Shaping a minibinder for a bacterial cyclic nucleotide-binding domain-containing protein

A leucine on a helix near the target's N-terminus offers a hydrophobic foothold, in a site with lysines around its rim. The target is a bacterial cyclic nucleotide-binding domain-containing protein, and its partner is a helical minibinder of 64 residues.

Target sequence: MNQKQHSLMQVLQKISIFKGLELGHIQRLLKVGTSQRYGIGETIYSIGEESTDMLVLLQGRLVVTSAAGDVLGEIKPGMPTGEMGVLTNQPRSANIASVENSVVVVIGRDALVSVLASNQALHIIILKNVVEILSERLLAANEQNDALQHQLTQLETDGDDDYTPSVTNDGQADEYDEYPGDEE

Starting binder: MISEEAEEAIKKKAEELNESGDEDEARAVILELIANYDDPDLESLIEALEKYLSDEIMEIIFGE

Predicted starting complex, target first:
């Protein structure tokens, strides 16, 4: 629309869930939220809990950790977290804690659903973004699974056999044990 | 029309960003200002930002 709004959106385009939204869409999402503060070391989300809200970080810094305590990443100012669990109705997939004094906007599930129900164009864009994010995660998980299966095959064949039979054509899915589903 | 209170809030955030902001802080400030702005037509918000942001921050947000 106007050039200045488009330019402003370029800064916001780094937020995957907001991709393709207009500023008015983003405003509606944020306005149904409430401000919340977290101190250093406070737990915000715990793995396995029901996803009843999402947040957007305005100030501070959050850390993302696995169940084992490994650091998976950080949430920086201007970035959301918790959105996928709310939008897909899945439990929290990681622990989130504040590592600085932080200010967030918390958007509850019911409020989010209500905004999306009242604006079908916004709802379609958000769902498209969810599908794209999930597709990217599925591809990454498949690549990691393939790498791990190859590593297992190398360990099982580390005797006198150290090559795969079909190196000449790498577009084929013929290099390792084929489980047709997610049986494991 | 932008209210005097809204313009003053925008000015304060813009001046803070001018002193120490980077792209992450700029994104966060923009989201906060959008969240608090009452008019769904955001043109006056953008005009106020243009009025108070430094050239350095304008380049980060608006690109040139």
């Amino acid at each position: 629309m106007n050039q200045k709004q488009h330019s402003l959106m370029q800064v916001l385009q780094k937020i995957s869930i907001f991709k393709g939204l207009e500023l008015g869409h983003i405003q509606r999402l944020l306005k149904v939220g409430t401000s919340q503060r977290y101190g250093i070391g406070e737990t915000i989300y715990s793995i396995g809990e029901e996803s009843t809200d999402m947040l957007v970080l305005l100030q501070g810094r959050l850390v993302v950790t696995s169940a084992a305590g490994d650091v998976l990443g950080e949430i920086k100012p201007g970035m959301p977290t918790g959105e996928m669990g709310v939008l897909t109705n899945q439990p929290r997939s990681a622990n989130i804690a504040s590592v600085e004094n932080s200010v967030v906007v918390v958007i509850g599930r019911d409020a989010l659903v209500s905004v999306l129900a009242s604006n079908q164009a916004l709802h379609i864009i958000i769902l498209k973004n969810v599908v794209e994010i999930l597709s990217e995660r599925l591809l990454a998980a498949n690549e990691q699974n393939d790498a791990l299966q190859h590593q297992l095959t190398q360990l099982e064949t580390d005797g006198d056999d150290d090559y795969t039979p079909s190196v000449t054509n790498d577009g084929q899915a013929d290099e390792y044990d084929e489980y047709p589903g997610d049986e494991e | 029309m932008i209210s005097e209170e809204a313009e003053e809030a925008i000015k304060k955030k813009a001046e803070e960003l001018n002193e120490s902001g980077d792209e992450d802080e700029a994104r966060a400030v923009i989201l906060e200002l959008i969240a608090n702005y009452d008019d769904p037509d955001l043109e006056s918000l953008i005009e106020a930002l243009e009025k108070y942001l430094s050239d350095e921050i304008m380049e980060i947000i608006f690109g040139e």

Every structure and outcome here reflects a computed view of the interface, with nothing measured in a lab. Each step changes binder residues in the current lead, which is the best design so far and initially the starting binder.

Problem 1. In A28L/I46L/E50K, the original A28 rests on target L58 and P77, I46 on target K4, Q5 and L8, and E50 forms a salt bridge with target K4. Is the variant a poorer predicted binder than the current lead?

Solution. Yes, far poorer, and it is dropped. No reliable complex emerges. Crowding at binder position 28 or repulsion from target K4 could be responsible.

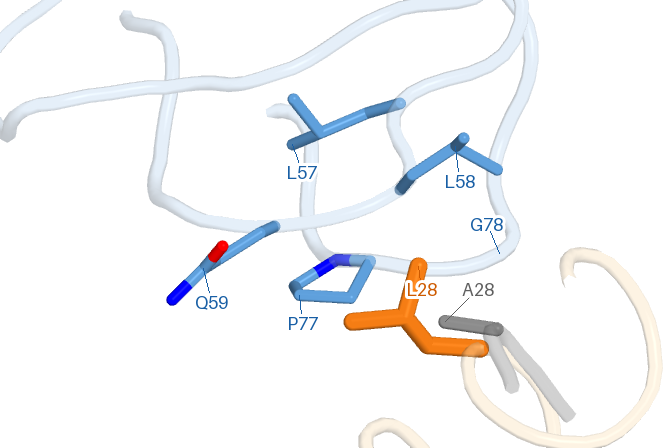
A28L near target L58 and P77, with the old side chain gray, the new one orange and target residues blue. Each close-up shows one of several predicted models, with close polar atoms joined by dashes; the text follows the consensus of the predictions, so the two can differ.

Problem 2. R27V/D41L replaces R27, which hydrogen-bonds to the target V11 backbone and lies along target K14, I15 and G78, and D41, which has no steady contact. Is the variant expected to outperform the current lead?

Solution. No, it is expected to underperform badly, and its placement is uncertain. Valine lacks arginine's reach and side-chain hydrogen bonding, a plausible cost.

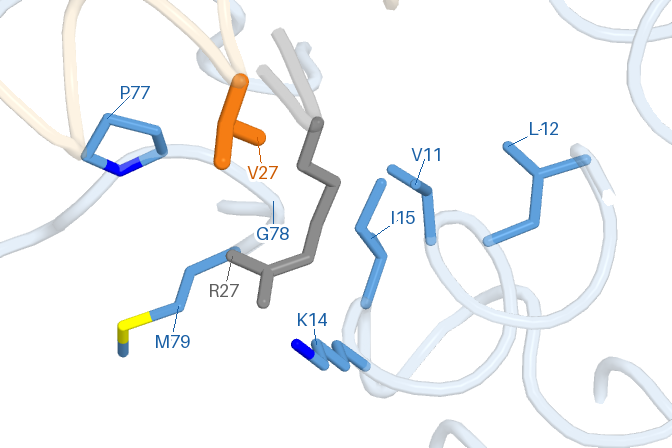
R27V beside target V11, K14, I15 and G78.

Problem 3. Before A28I/A35R/Y37H, A28 touches target L58 and P77, A35 meets target L30 and K31, and Y37 makes backbone hydrogen bonds to target Q27 and K31. True or false: these changes favor predicted binding.

Solution. False; they strongly disfavor it. The binder finds no convincing position, perhaps because larger residues cannot fit where the alanines sit.

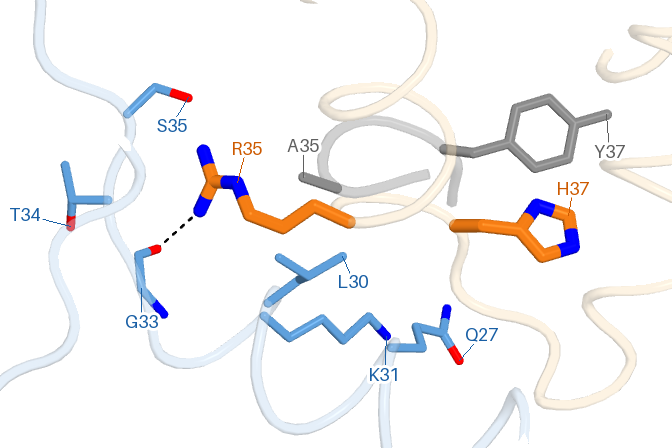
A35R/Y37H near target Q27, L30 and K31.

Problem 4. L31F/E50Q alters L31, nestled against target L12, L30 and G78, and E50, the partner of target K4. Does it improve modelled binding?

Solution. No, it makes it much worse, leaving no trustworthy arrangement to inspect. An oversized ring and removal of the negative charge are both possible causes.

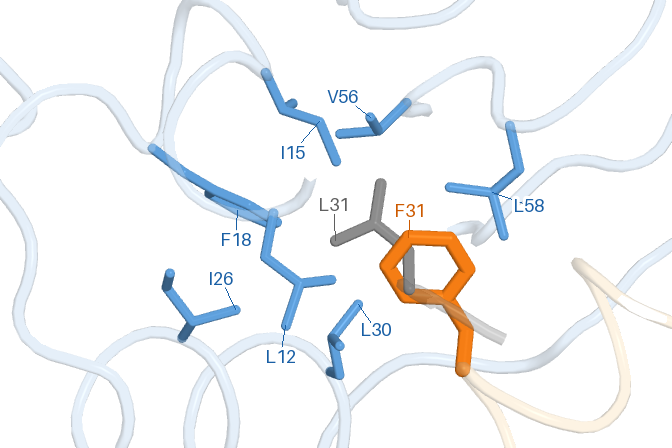
L31F among target L12, I15, L30 and L58.

Problem 5. P40I/I46V changes loop residue P40, which grazes target Q27, and I46 on the binder's third helix, against target K4, Q5 and L8. Predict the effect on complex formation.

Solution. It is predicted to be strongly favored, and this becomes the current lead. V46 keeps the same partners, while I40 brushes target L23 and Q27. Binder R27 gains target L12 and binder I34 gains target L23 and I26, although some loop hydrogen bonds disappear. Together the changes may seat the binder's second helix better.

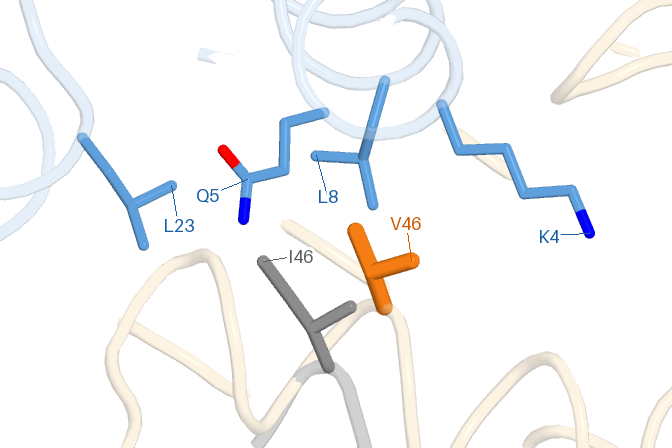
I46V beside target K4, Q5 and L8.

Problem 6. Consider L42F/I61L/F62G. L42 now lies against target M1, Q5 and M9, I61 skims target S7, L8 and V11, and F62 covers target K4 and L8. What happens to predicted binding?

Solution. It falls sharply, so the lead stays. F42 meets target Q5, L8, M9 and L23, and L61 meets target L8 and V11, but G62 offers only a backbone hydrogen bond to target S7. Losing the ring at position 62 may outweigh the new packing.

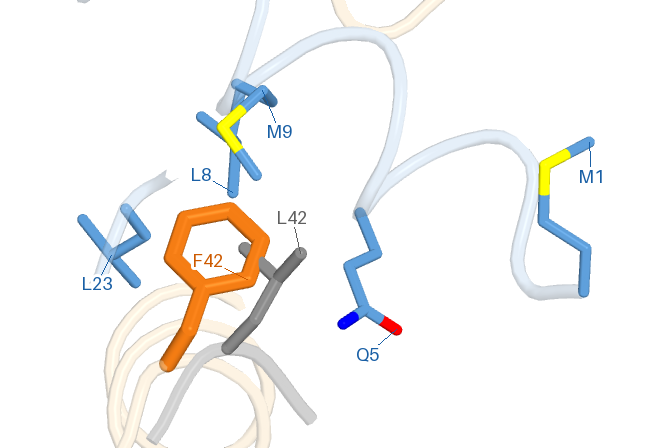
L42F among target Q5, L8, M9 and L23.

Problem 7. R27Q/L31I/L45A replaces R27, hydrogen-bonded to the target backbone at V11 and G78; L31, against target L12, L30 and G78; and L45, against target L8. Is this a poorer predicted binder?

Solution. Yes, by a wide margin. The binder shifts: Q27 touches only target V11, I31 trades target G78 for L58, and A45 loses steady contact. The shorter side chains at 27 and 45 probably loosen its seating.

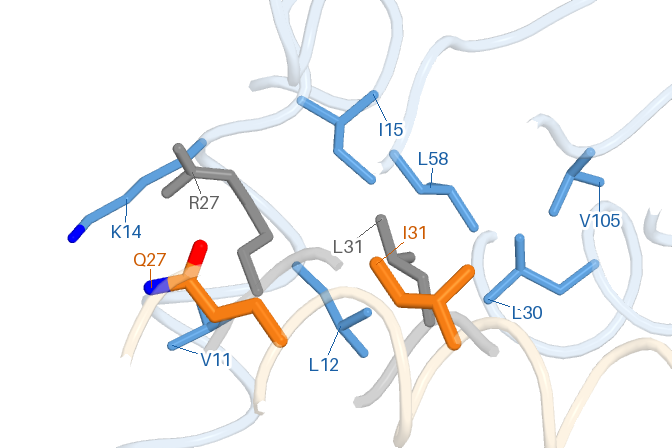
R27Q/L31I near target V11, L12, L30 and L58.

Problem 8. S20G/E25S/E59K changes residues in a loop, the second helix and the fourth helix, none in steady contact with the target. Is it correct to expect the variant to outperform the current lead?

Solution. Correct; it is predicted to bind better and becomes the current lead. S25 lightly touches target P77, while G20 and K59 have no steady partners. The contacts do not explain the gain.

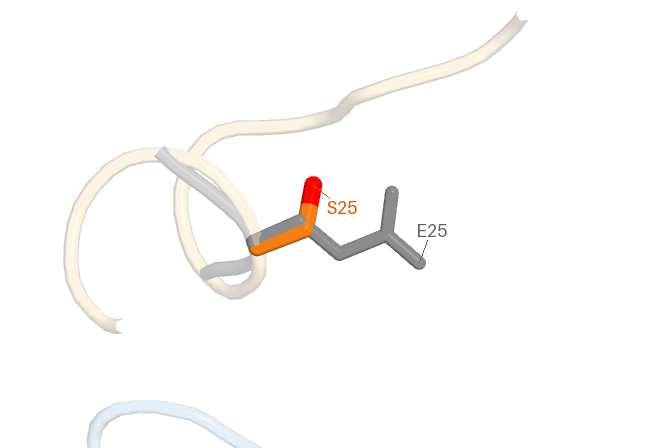
E25S, with no target residue close enough to draw.

Problem 9. Before A28V/I34L/L42E, A28 meets target L58 and P77, I34 meets target L23, I26, Q27 and L30, and L42 meets target M1, Q5 and M9. True or false: this step favors modelled binding.

Solution. False; it heavily disfavors it. V28 keeps its neighbors, L34 loses target I26 and L30, and E42 puts a charge beside hydrophobic target M9 and L23. Poorer nonpolar packing is a likely contributor.

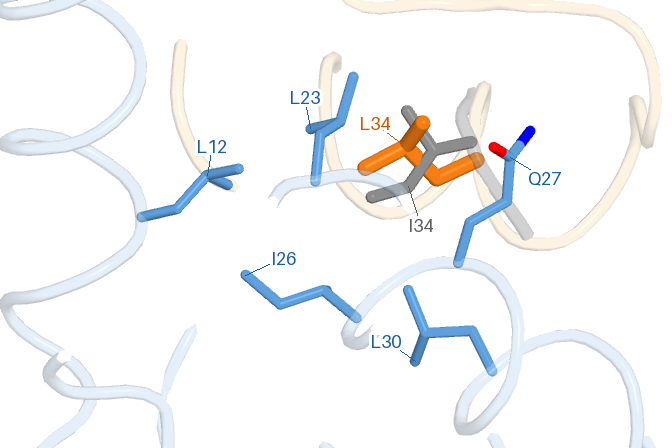
I34L among target L23, I26, Q27 and L30.

Problem 10. S25E/I40P/K59E restores starting residues. S25 grazes target P77, I40 grazes target L23 and Q27, and K59 has no lasting contact. Does predicted binding improve?

Solution. No, it becomes much worse. E25 and E59 lack steady partners, and P40 presses on target L23 and Q27. Binder R27 loses packing against target L12 and G78, suggesting an indirect effect on the second helix.

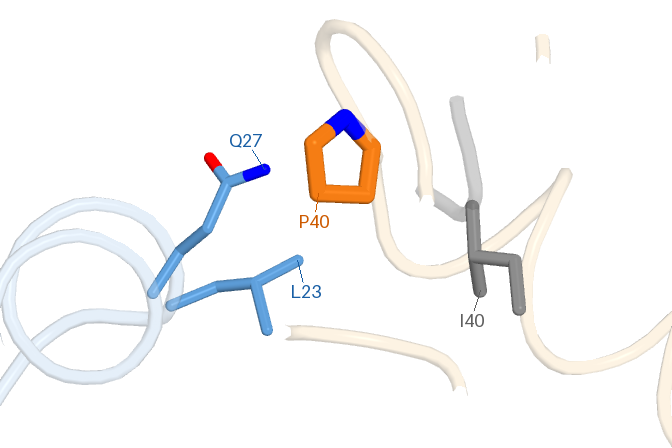
I40P beside target L23 and Q27.

Problem 11. A28V/L42Y enlarges A28, facing target L58 and P77, and L42, facing target M1, Q5 and M9. Predict the effect on complex formation.

Solution. It is predicted to be strongly disfavored, with no dependable binding geometry. Either site may lack room for the added bulk.

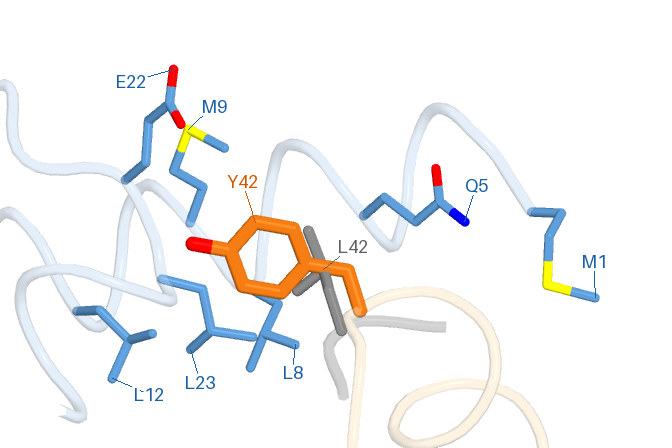
L42Y near target M1, Q5, M9 and L23.

Problem 12. In N36K/L42V/F62L, N36 starts without steady contact, L42 adjoins target M1, Q5 and M9, and F62 covers target K4 and L8, with a backbone hydrogen bond to target S7. What happens to expected binding?

Solution. It drops steeply. K36 just reaches target K31, V42 exchanges target M1 for L23, and L62 touches only target S7. As in step 6, losing aromatic cover over target L8 may matter.

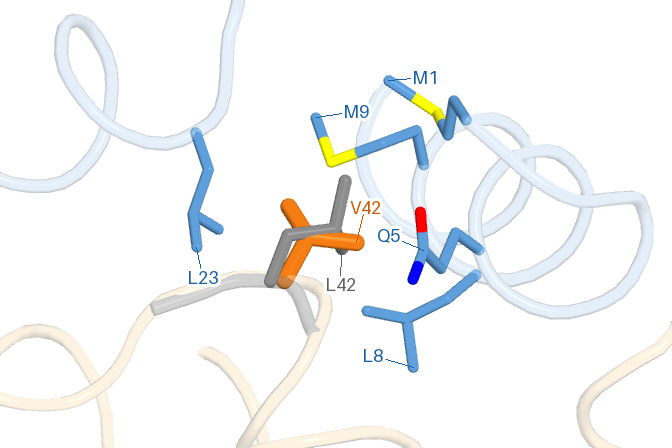
L42V near target M1, Q5, M9 and L23.

Problem 13. E23D/I30Q replaces E23, salt-bridged to target K14, and I30, set against target L8 and L12. Is the variant a poorer binder in the prediction?

Solution. Yes, much poorer, and it cannot be placed reliably. Aspartate may be too short for the bridge, and glutamine too polar for the leucines.

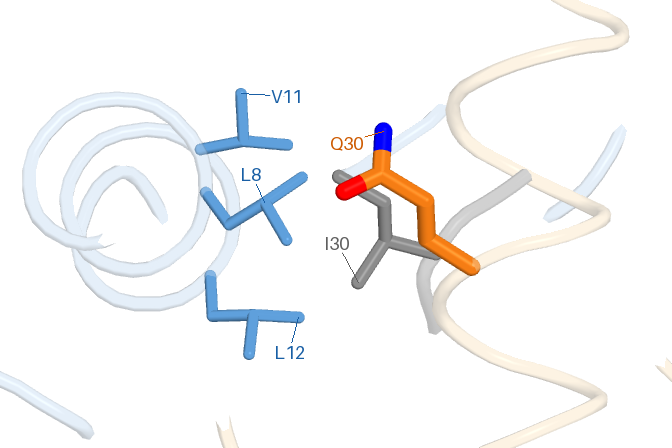
I30Q beside target L8, V11 and L12.

Problem 14. I30Y/L31T/D38Q alters I30, on target L8 and L12; L31, on target L12, L30 and G78; and D38, salt-bridged to target K31. Is it predicted to outperform the current lead?

Solution. No, it falls far short. Y30 and T31 both lose target L12, and Q38 hydrogen-bonds to target K31 without the charge pairing. Either loss could contribute.

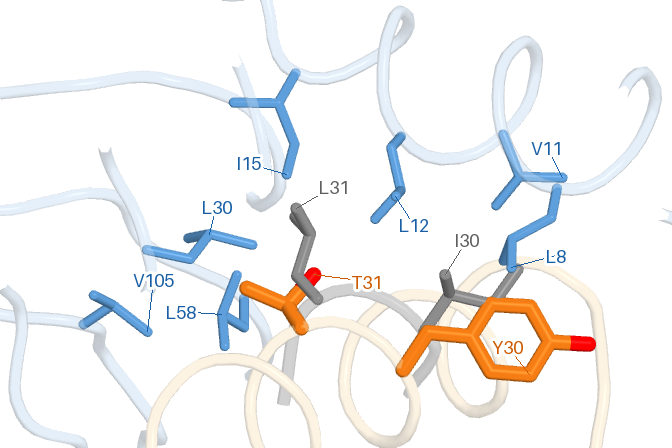
I30Y/L31T among target L8, V11, L12, L30 and L58.

Problem 15. A28V/V29A/S54N changes A28, against target L58 and P77, along with V29 and S54, which lack steady contacts. True or false: this favors computed binding.

Solution. False; it disfavors it, and the lead stands. V28 keeps its partners and A29 and N54 gain none, but binder L31 loses target G78 and binder V46 loses target L8. Valine may nudge the helix outward, though no step tests it alone.

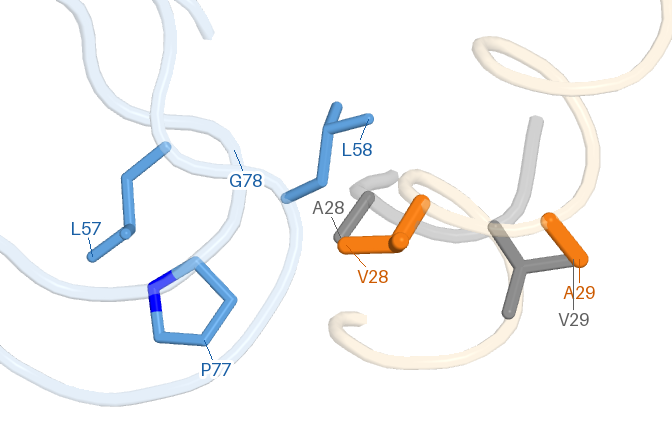
A28V/V29A near target L58, P77 and G78.

The best design overall comes from step 8. It carries S20G/E25S/P40I/I46V/E59K and is predicted to bind far better than the start, with a confidently modelled interface.

Final binder: MISEEAEEAIKKKAEELNEGGDEDSARAVILELIANYDDIDLESLVEALEKYLSDEIMKIIFGE

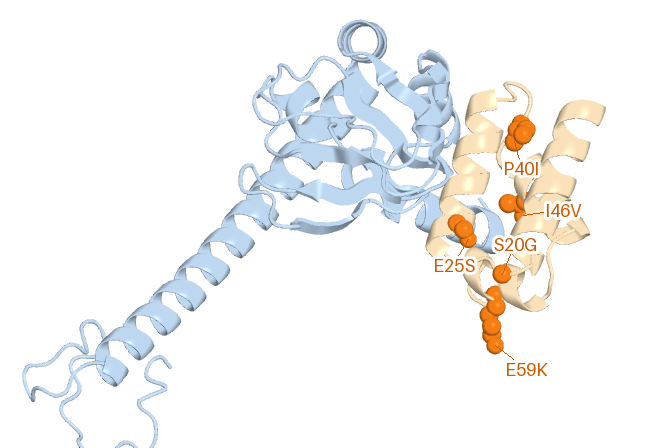
The whole final complex, with the target pale blue, the binder pale orange and side chains that differ from the start as orange spheres.

The predictions favor an aliphatic center on the binder's second helix, with I30, L31 and I34 covering target L8, L12, I26 and L30. Beside it, binder R27 reaches the target backbone, while binder A28 and A35 stay small. Binder L42, L45, V46 and aromatic F62 enclose the target's N-terminal helix. At the rim, acidic binder E23, D38 and E50 pair with target K14, K31 and K4, respectively.

The predictions also favor keeping binder I40 with V46, and G20 with S25 and K59. They disfavor designs that enlarge binder A28, shorten R27, replace L31 or L42, remove the F62 ring or put polar groups in the center. Because every step combines changes, these preferences for individual positions remain inferences.